# Reading the interface between a minibinder and a DUF4178 protein

The target is a DUF4178 domain-containing protein from Bacillota. Its binding site is built mostly from loops, with contributions from helices and strands, and mixes aromatic side chains with charged ones.

Target sequence: MISRKIYRGIWKEGQAADGLAALQEDSAAKQLVEEGKLMTVAAFSWQNNVFLYYECTGTEIEPALVAGTAGPYLIDWEGEAAPRKWIEMIDVFHFNEPAGYEHWLRKAAVERRGGRVAHLKREKAASYIYYHYQLQEERAFHGNKYDIIAMHENLLFGYQEFPSVVEEPVVPGRLNTTGTPVPWEDSRMDLHFQPWEDDGYLYFKPVETVFAYYIEG

Starting minibinder, 63 residues: GKATKEQKKALLIIIDFQMTRHGGSEKLLLEMEKKARKAKTVEELEAVKEEFLRRLDEELAAQ

The predicted pose of the binder on its target:
Amino acid sequence: MISRKIYRGIWKEGQAADGLAALQEDSAAKQLVEEGKLMTVAAFSWQNNVFLYYECTGTEIEPALVAGTAGPYLIDWEGEAAPRKWIEMIDVFHFNEPAGYEHWLRKAAVERRGGRVAHLKREKAASYIYYHYQLQEERAFHGNKYDIIAMHENLLFGYQEFPSVVEEPVVPGRLNTTGTPVPWEDSRMDLHFQPWEDDGYLYFKPVETVFAYYIEG
Amino acid sequence: GKATKEQKKALLIIIDFQMTRHGGSEKLLLEMEKKARKAKTVEELEAVKEEFLRRLDEELAAQ
């Protein structure tokens, strides 16, 4: 069973460079791919944020086992029984779900594995989730097989691969309704995003890849 | 007329949505997003949209 995990970390004040160096030198992610325990693992960096995306081929693997050397440089997140270095982001949208190892294995060359970020207006976060869950579970239309968008607070992180692979979902949606707007523009997603003030992006913007390791198909 | 930020966001979302649905090239995506961000008028935005859809159709026909 393939499971997808997305985590967010935040570097301690003044420690981003040392944390990124530790992350880049950590061999655990590469070793887990070589052992076949992760199908894909990638890390991304944006300002004082770091993101992990990975695909477990069996038992779910904790992020400390994937990128543990970064831990001392990350702030602690409260709100659970123990503080956390890595916050699991909430999966808020994907076109496809894995239906097993062979189904999820890449069958063609992947030119780029990319990360993107966007900010939601806080008052629109529930609306964003509502429309995307409806679209997702009605299987209203198809899209990029490997795309996934996750949320923490009002921040979205999206993982993408290029070129896009479009495939009809093999896992059925959980809604029997037909409420997804047609055309999609009627969802007014244009009203949901807080523009980036400092670089001219109005929507998602790309973030730097730190590493990517994967099983070749 | 003058293009608003909301109109630019709407076009950027349409471009991303169509690429996600149909699987066009990253080159097309990046070029069209750049043009949409730089457009200053509604007419320029419509021209970017028309160019995007035409080039996407050409890429899909070549597959």
């Amino acid at each position: 069973m393939i499971s997808r995990k997305i985590y967010r970390g935040i570097w301690k004040e003044g420690q981003a460079a040392d944390g990124l160096a530790a992350l880049q030198e950590d061999s655990a992610a590469k070793q887990l791919v070589e052992e076949g325990k992760l199908m894909t693992v990638a890390a991304f960096s944006w300002q004082n944020n770091v993101f992990l995306y990975y695909e477990c081929t069996g038992t779910e693997i904790e992020p400390a086992l994937v990128a543990g050397t970064a831990g001392p440089y990350l702030i602690d997140w409260e709100g659970e029984a123990a503080p956390r270095k890595w916050i699991e982001m909430i999966d808020v949208f994907h076109f496809n779900e894995p239906a097993g190892y062979e189904h999820w294995l890449r069958k063609a060359a992947v030119e780029r594995r990319g990360g993107r970020v966007a900010h939601l207006k806080r008052e629109k976060a529930a609306s964003y989730i509502y429309y995307h869950y409806q679209l997702q579970e009605e299987r209203a239309f198809h899209g990029n097989k490997y795309d996934i968008i996750a949320m923490h607070e009002n921040l979205l992180f999206g993982y993408q691969e290029f070129p896009s692979v479009v495939e009809e979902p093999v896992v059925p949606g959980r809604l029997n309704t037909t409420g997804t707007p047609v055309p999609w523009e009627d969802s007014r997603m244009d009203l949901h995003f807080q523009p980036w003030e400092d670089d001219g992006y109005l929507y998602f913007k790309p973030v730097e890849t730190v590493f990517a390791y994967y099983i070749e198909g | 007329g003058k293009a608003t930020k909301e109109q630019k966001k709407a076009l950027l979302i349409i471009i991303d949505f169509q690429m996600t649905r149909h699987g066009g090239s990253e080159k097309l995506l990046l070029e069209m997003e750049k043009k949409a961000r730089k457009a200053k008028t509604v007419e320029e935005l419509e021209a970017v949209k028309e160019e995007f859809l035409r080039r996407l159709d050409e890429e899909l026909a070549a597959q």

Every structure here is a computed model of the two proteins together, and every outcome is a prediction drawn from those models, with nothing measured. Each mutant is made from the running best, initially the starting design, and compared with it.

## Contacts along both binder helices

R21M changes an arginine in binder helix 1 that rests against the target's Phe141. The result is a predicted loss, so Arg21 stays. The mutant has no reliable placement on the target, which leaves the cause unexplained.

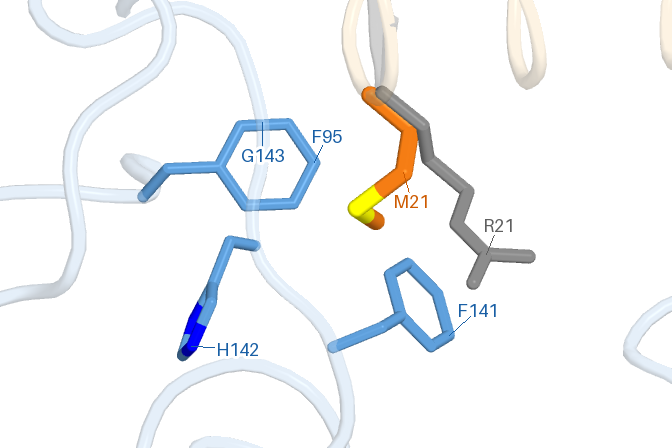
R21M, laid onto the earlier design's pose, with the old side chain in gray, the new one in orange and target residues Phe95, Phe141, His142 and Gly143 in blue. In every panel, a dashed line is a polar contact in that particular model; the text counts only contacts that most of the models share.

Earlier in the same helix, A10N replaces an alanine that sits against the target's Asp190. A loss is predicted, and the alanine is kept. The model cannot settle on a bound arrangement. Asparagine is larger than alanine and less favorable in a helix, so crowding or a less stable helix could be responsible.

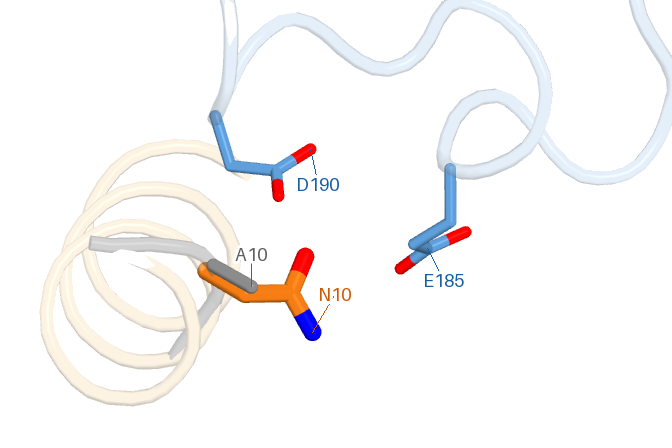
A10N beside target residues Glu185 and Asp190.

In binder helix 2, L29V alters a leucine that touches the target's Phe162. This mutant is set aside as a predicted loss, and its position on the target is uncertain. Valine is also hydrophobic, but it is shorter and branches nearer the backbone, so it may fail to reach the ring.

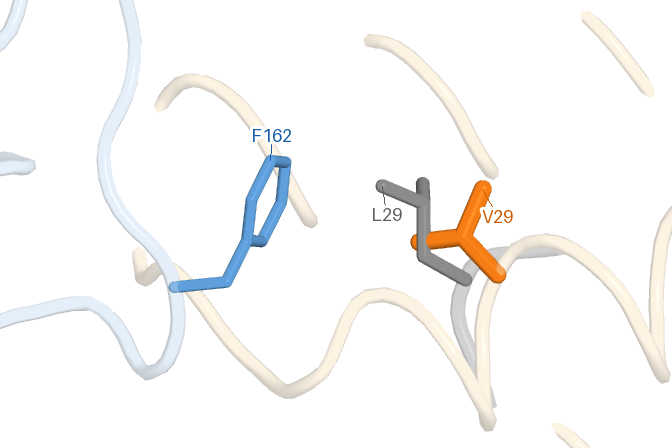
L29V with the target's Phe162.

## Helix 1 at the aromatic patch and its neighboring loop

F17R replaces the binder phenylalanine that lies against target residues Phe141 and Trp184. The predicted loss is large, and Phe17 remains. No dependable complex emerges. A likely reason is that arginine's charged group would have to shed water to occupy a largely nonpolar spot.

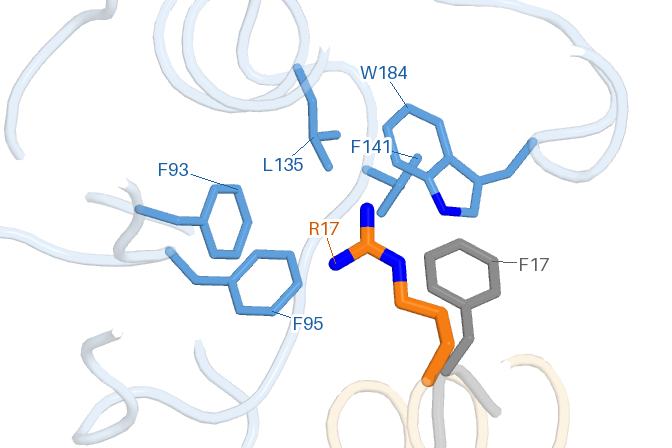
F17R, laid onto the earlier design's pose, among target residues Phe93, Phe95, Leu135, Phe141 and Trp184.

T20S removes a methyl group from the binder's Thr20, which contacts the target's Phe95, Gly143 and Asn144 and shares a backbone-to-backbone hydrogen bond with Asn144. It brings a predicted gain and becomes the running best. Ser20 keeps that bond and the Phe95 contact but no longer presses against Gly143 and Asn144. The smaller side chain may let the helix sit more comfortably beside this target loop.

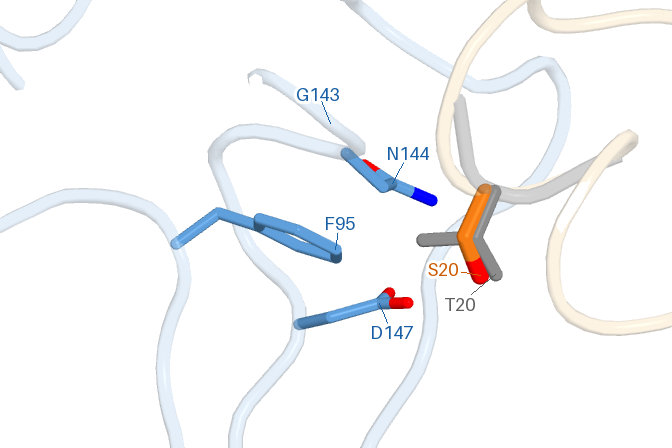
T20S with target residues Phe95, Gly143, Asn144 and Asp147.

## Around the target's Tyr201 and Tyr203

R37V changes an arginine in binder helix 2 that leans on the target's Tyr201. The prediction is essentially unchanged, so the running best retains Arg37. Val37 gives up the tyrosine contact and only grazes the target's Gly200, suggesting that this part of the interface contributes little.

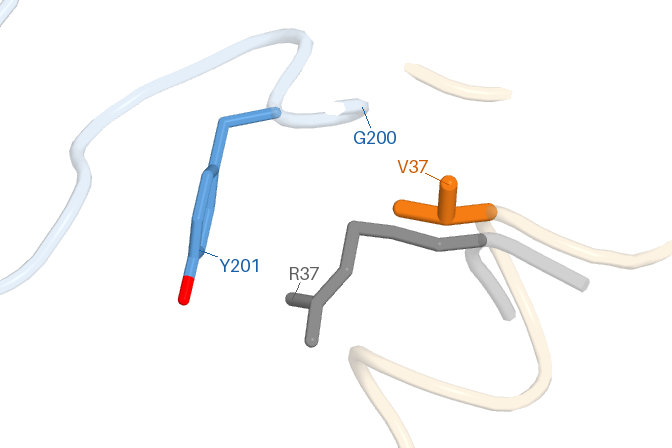
R37V near target residues Gly200 and Tyr201.

On binder helix 1, I13Y replaces an isoleucine nestled among the target's Met189, Asp190, Phe193 and Tyr203. A large predicted loss follows, and Ile13 is kept. The mutant cannot be placed with confidence. A space that accommodates a compact, branched side chain probably has too little room for a rigid ring tipped with a hydroxyl.

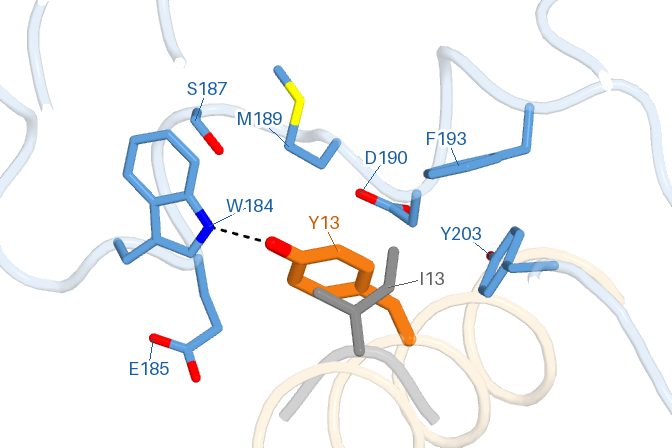
I13Y among target residues including Trp184, Met189, Asp190, Phe193 and Tyr203.

## Toward the two ends of helix 1

R21W puts tryptophan in place of the binder's Arg21, whose partner is the target's Phe141. The mutant shows a large predicted loss and is dropped. Trp21 touches the target's Phe95, Phe141 and Trp184, but the binder now sits in a different pose. The bulky ring may reach these aromatics at the expense of the fit elsewhere, a reminder that extra contacts at one residue need not improve the whole interface.

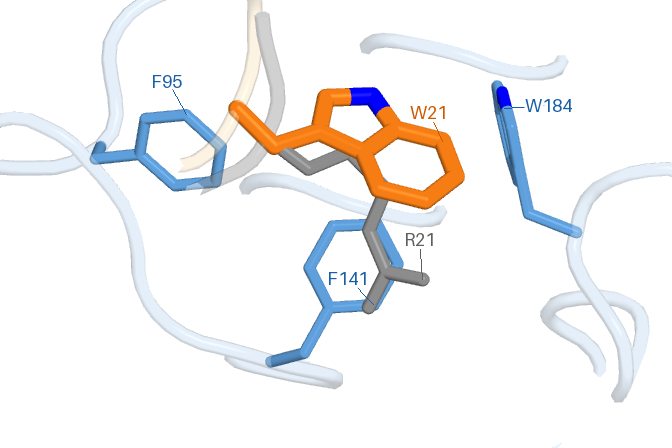
R21W, with the old binder laid onto the new pose, beside target residues Phe95, Phe141 and Trp184.

E6K reverses the charge of the binder's Glu6, which lies close to another negative residue, the target's Asp190. The outcome is a large predicted loss, so Glu6 stays. There is no trustworthy bound model, and the old contacts do not explain the result. One possibility is that lysine adds unwelcome positive charge near the binder's Lys5 and Lys9 and the target's Lys121.

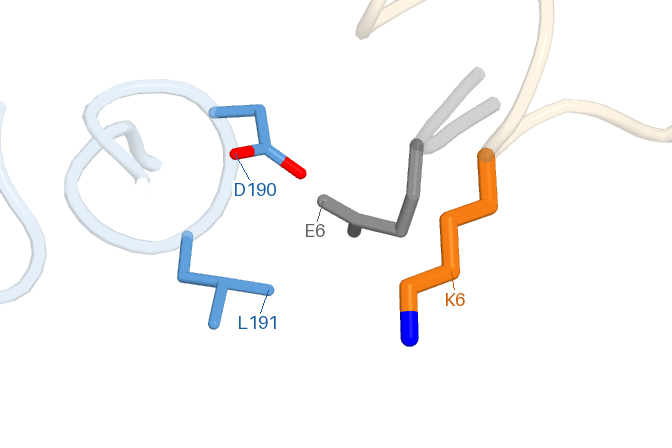
E6K with target residues Asp190 and Leu191.

## Against the target's Phe141 and Trp184

F17M exchanges the ring of the binder's Phe17, in contact with the target's Phe141 and Trp184, for a sulfur-containing chain. A gain is predicted, and F17M joins T20S in the running best. Met17 touches the same two residues, so the contacts alone do not account for the difference. Taken with F17R, the result suggests that this spot favors a nonpolar side chain, and that flexible methionine adapts to the rings better than phenylalanine does.

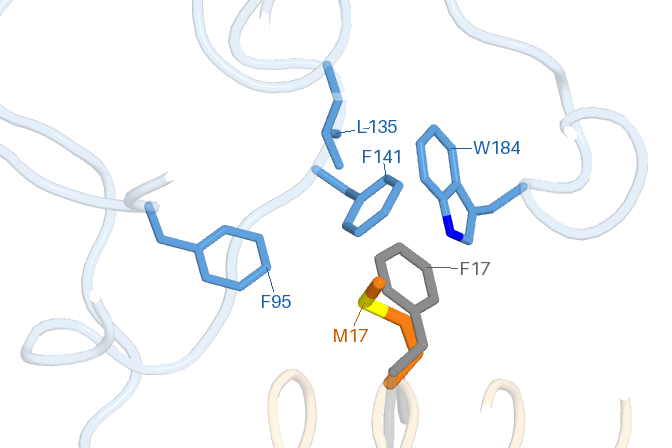
F17M among target residues Phe95, Leu135, Phe141 and Trp184.

## Early helix 1 and the surface around the target's Asp190

K9I replaces a binder lysine with several roles. Lys9 forms hydrogen bonds to the backbone of the target's Asp190 and Phe193, rests on Asp190 and Leu202, and lies near the target's similarly charged Lys121. The mutation gives a large predicted gain and is carried forward with T20S and F17M.

Ile9 lies against the target's Asp190, Phe193 and Leu202. Elsewhere, the binder's Lys5 picks up a contact with the target's Pro195, while its Ile13 loses touch with Phe193. Relief of charge repulsion, together with a snug hydrophobic fit, plausibly outweighs the lost hydrogen bonds.

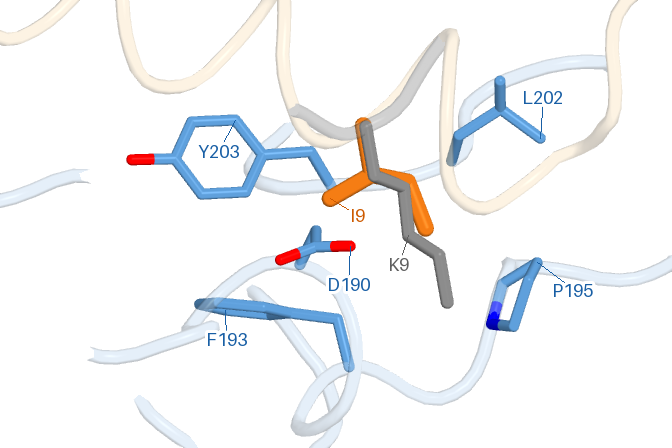
K9I with target residues Asp190, Phe193, Pro195, Leu202 and Tyr203.

E6Y changes the binder's Glu6, which in the running best now touches the target's Leu191. Neither a gain nor a loss is predicted, and Glu6 is retained. Tyr6 forms a hydrogen bond with the target's Lys121 and lies against Lys121, Leu191 and Pro195. The binder's Ile9 also reaches Pro195, but its Leu12 parts from the target's Leu202. These shifts may cancel out, and a negative charge at position 6 appears dispensable in this design.

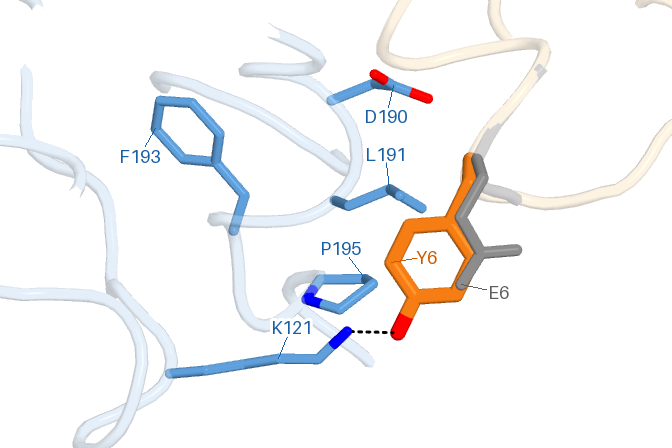
E6Y with target residues Lys121, Asp190, Leu191, Phe193 and Pro195.

I9M substitutes a longer, unbranched chain for the binder's Ile9, which contacts the target's Asp190, Phe193 and Leu202. This is a predicted loss, leaving isoleucine in place. Met9 keeps those partners and adds the target's Pro195 and Tyr203, while the binder's Glu6 loses its contact with the target's Leu191. Being uncharged is apparently only part of the requirement here: isoleucine's compact shape may seat the helix better, with less flexibility to give up on binding.

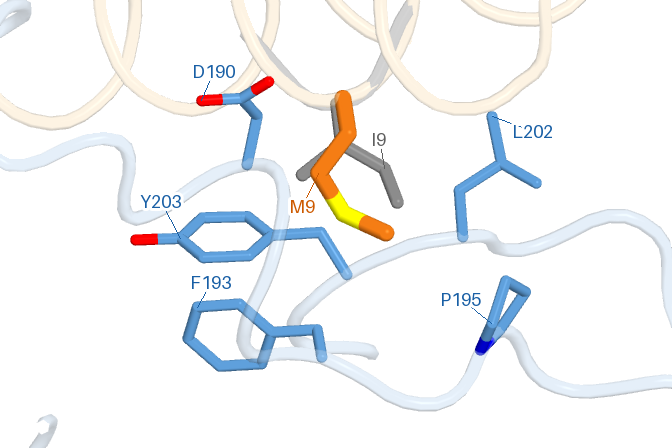
I9M with target residues Asp190, Phe193, Pro195, Leu202 and Tyr203.

## Binder position 21 and the target's Phe141

R21M is now made in a binder carrying K9I/F17M/T20S, where Arg21 still rests on the target's Phe141. This time the prediction holds about level, and the running best keeps Arg21. Met21 maintains the Phe141 contact, presumably standing in for arginine's hydrocarbon stem. The same mutation gives a predicted loss in the starting design, so its effect seems to depend on the surrounding sequence, although no mutant isolates which of the intervening changes matters.

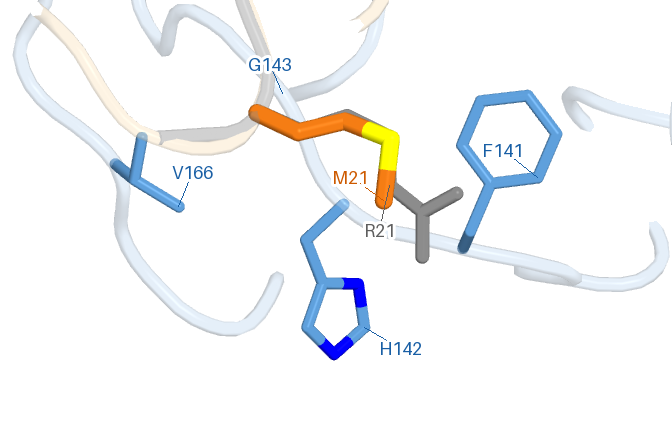
R21M beside target residues Phe141, His142, Gly143 and Val166.

R21K keeps the positive charge of the binder's Arg21 but changes the end group of the side chain that meets the target's Phe141. No appreciable change is predicted, so arginine stays. Lys21 also lies against Phe141. In this setting a slender, flexible chain seems sufficient, with or without a charge.

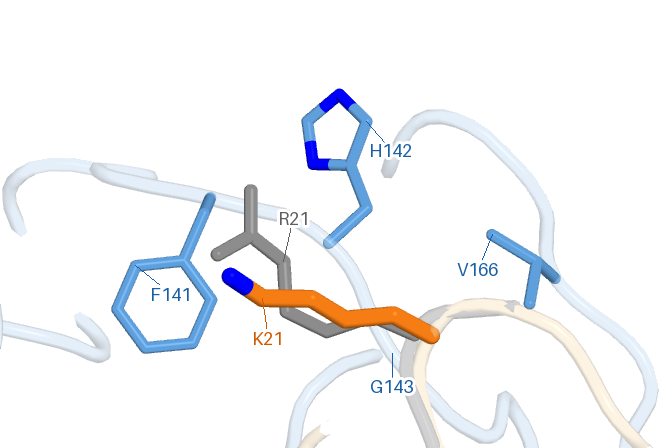
R21K beside target residues Phe141, His142, Gly143 and Val166.

## The whole interface

The best design overall carries K9I/F17M/T20S. It shows a large predicted gain over the starting design, and its interface is modeled with confidence.

Its sequence: GKATKEQKIALLIIIDMQMSRHGGSEKLLLEMEKKARKAKTVEELEAVKEEFLRRLDEELAAQ

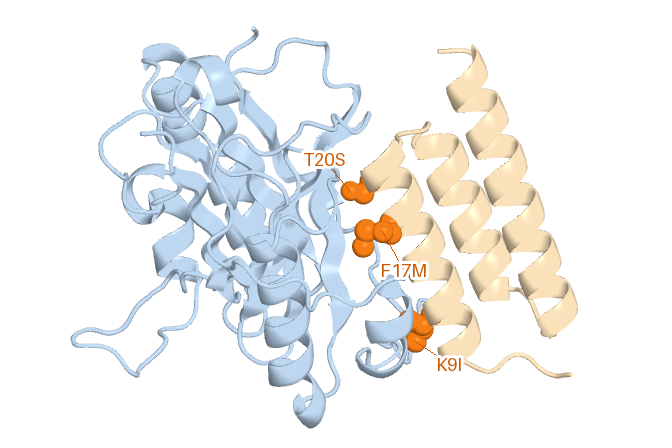
The whole final complex, with the target in pale blue, the binder in pale orange and the side chains of K9I/F17M/T20S as orange spheres.

## What this target wants from a binder

The predictions favor a helix that presents medium-sized hydrophobic side chains along one face. Isoleucine is preferred at binder position 9, against the target's Asp190, Phe193 and Leu202, and at position 13, against the target's Met189, Asp190 and Tyr203. Methionine is preferred at position 17, beside the target's Phe141 and Trp184.

Small residues are favored at binder positions 10 and 20: alanine against the target's Asp190, and serine where the final model shows hydrogen bonds to the target's Asn144 and Ser164. Position 21 accepts arginine, lysine or methionine in the best design. On helix 2, leucine is favored over valine at position 29, facing the target's Phe162, whereas position 37 tolerates valine in place of arginine.

The final model also contains salt bridges from the binder's Asp16 and Glu26 to the target's Arg116 and Arg112, respectively, and a hydrogen bond from Asp16 to the target's Tyr203. No mutant tests their contribution.

The predictions weigh most heavily against tyrosine at binder position 13, tryptophan at 21, arginine at 17, and lysine at 6 or 9. They favor side chains that match the available space and keep positive charge away from the target's Lys121, even when a larger residue would touch more of the surface.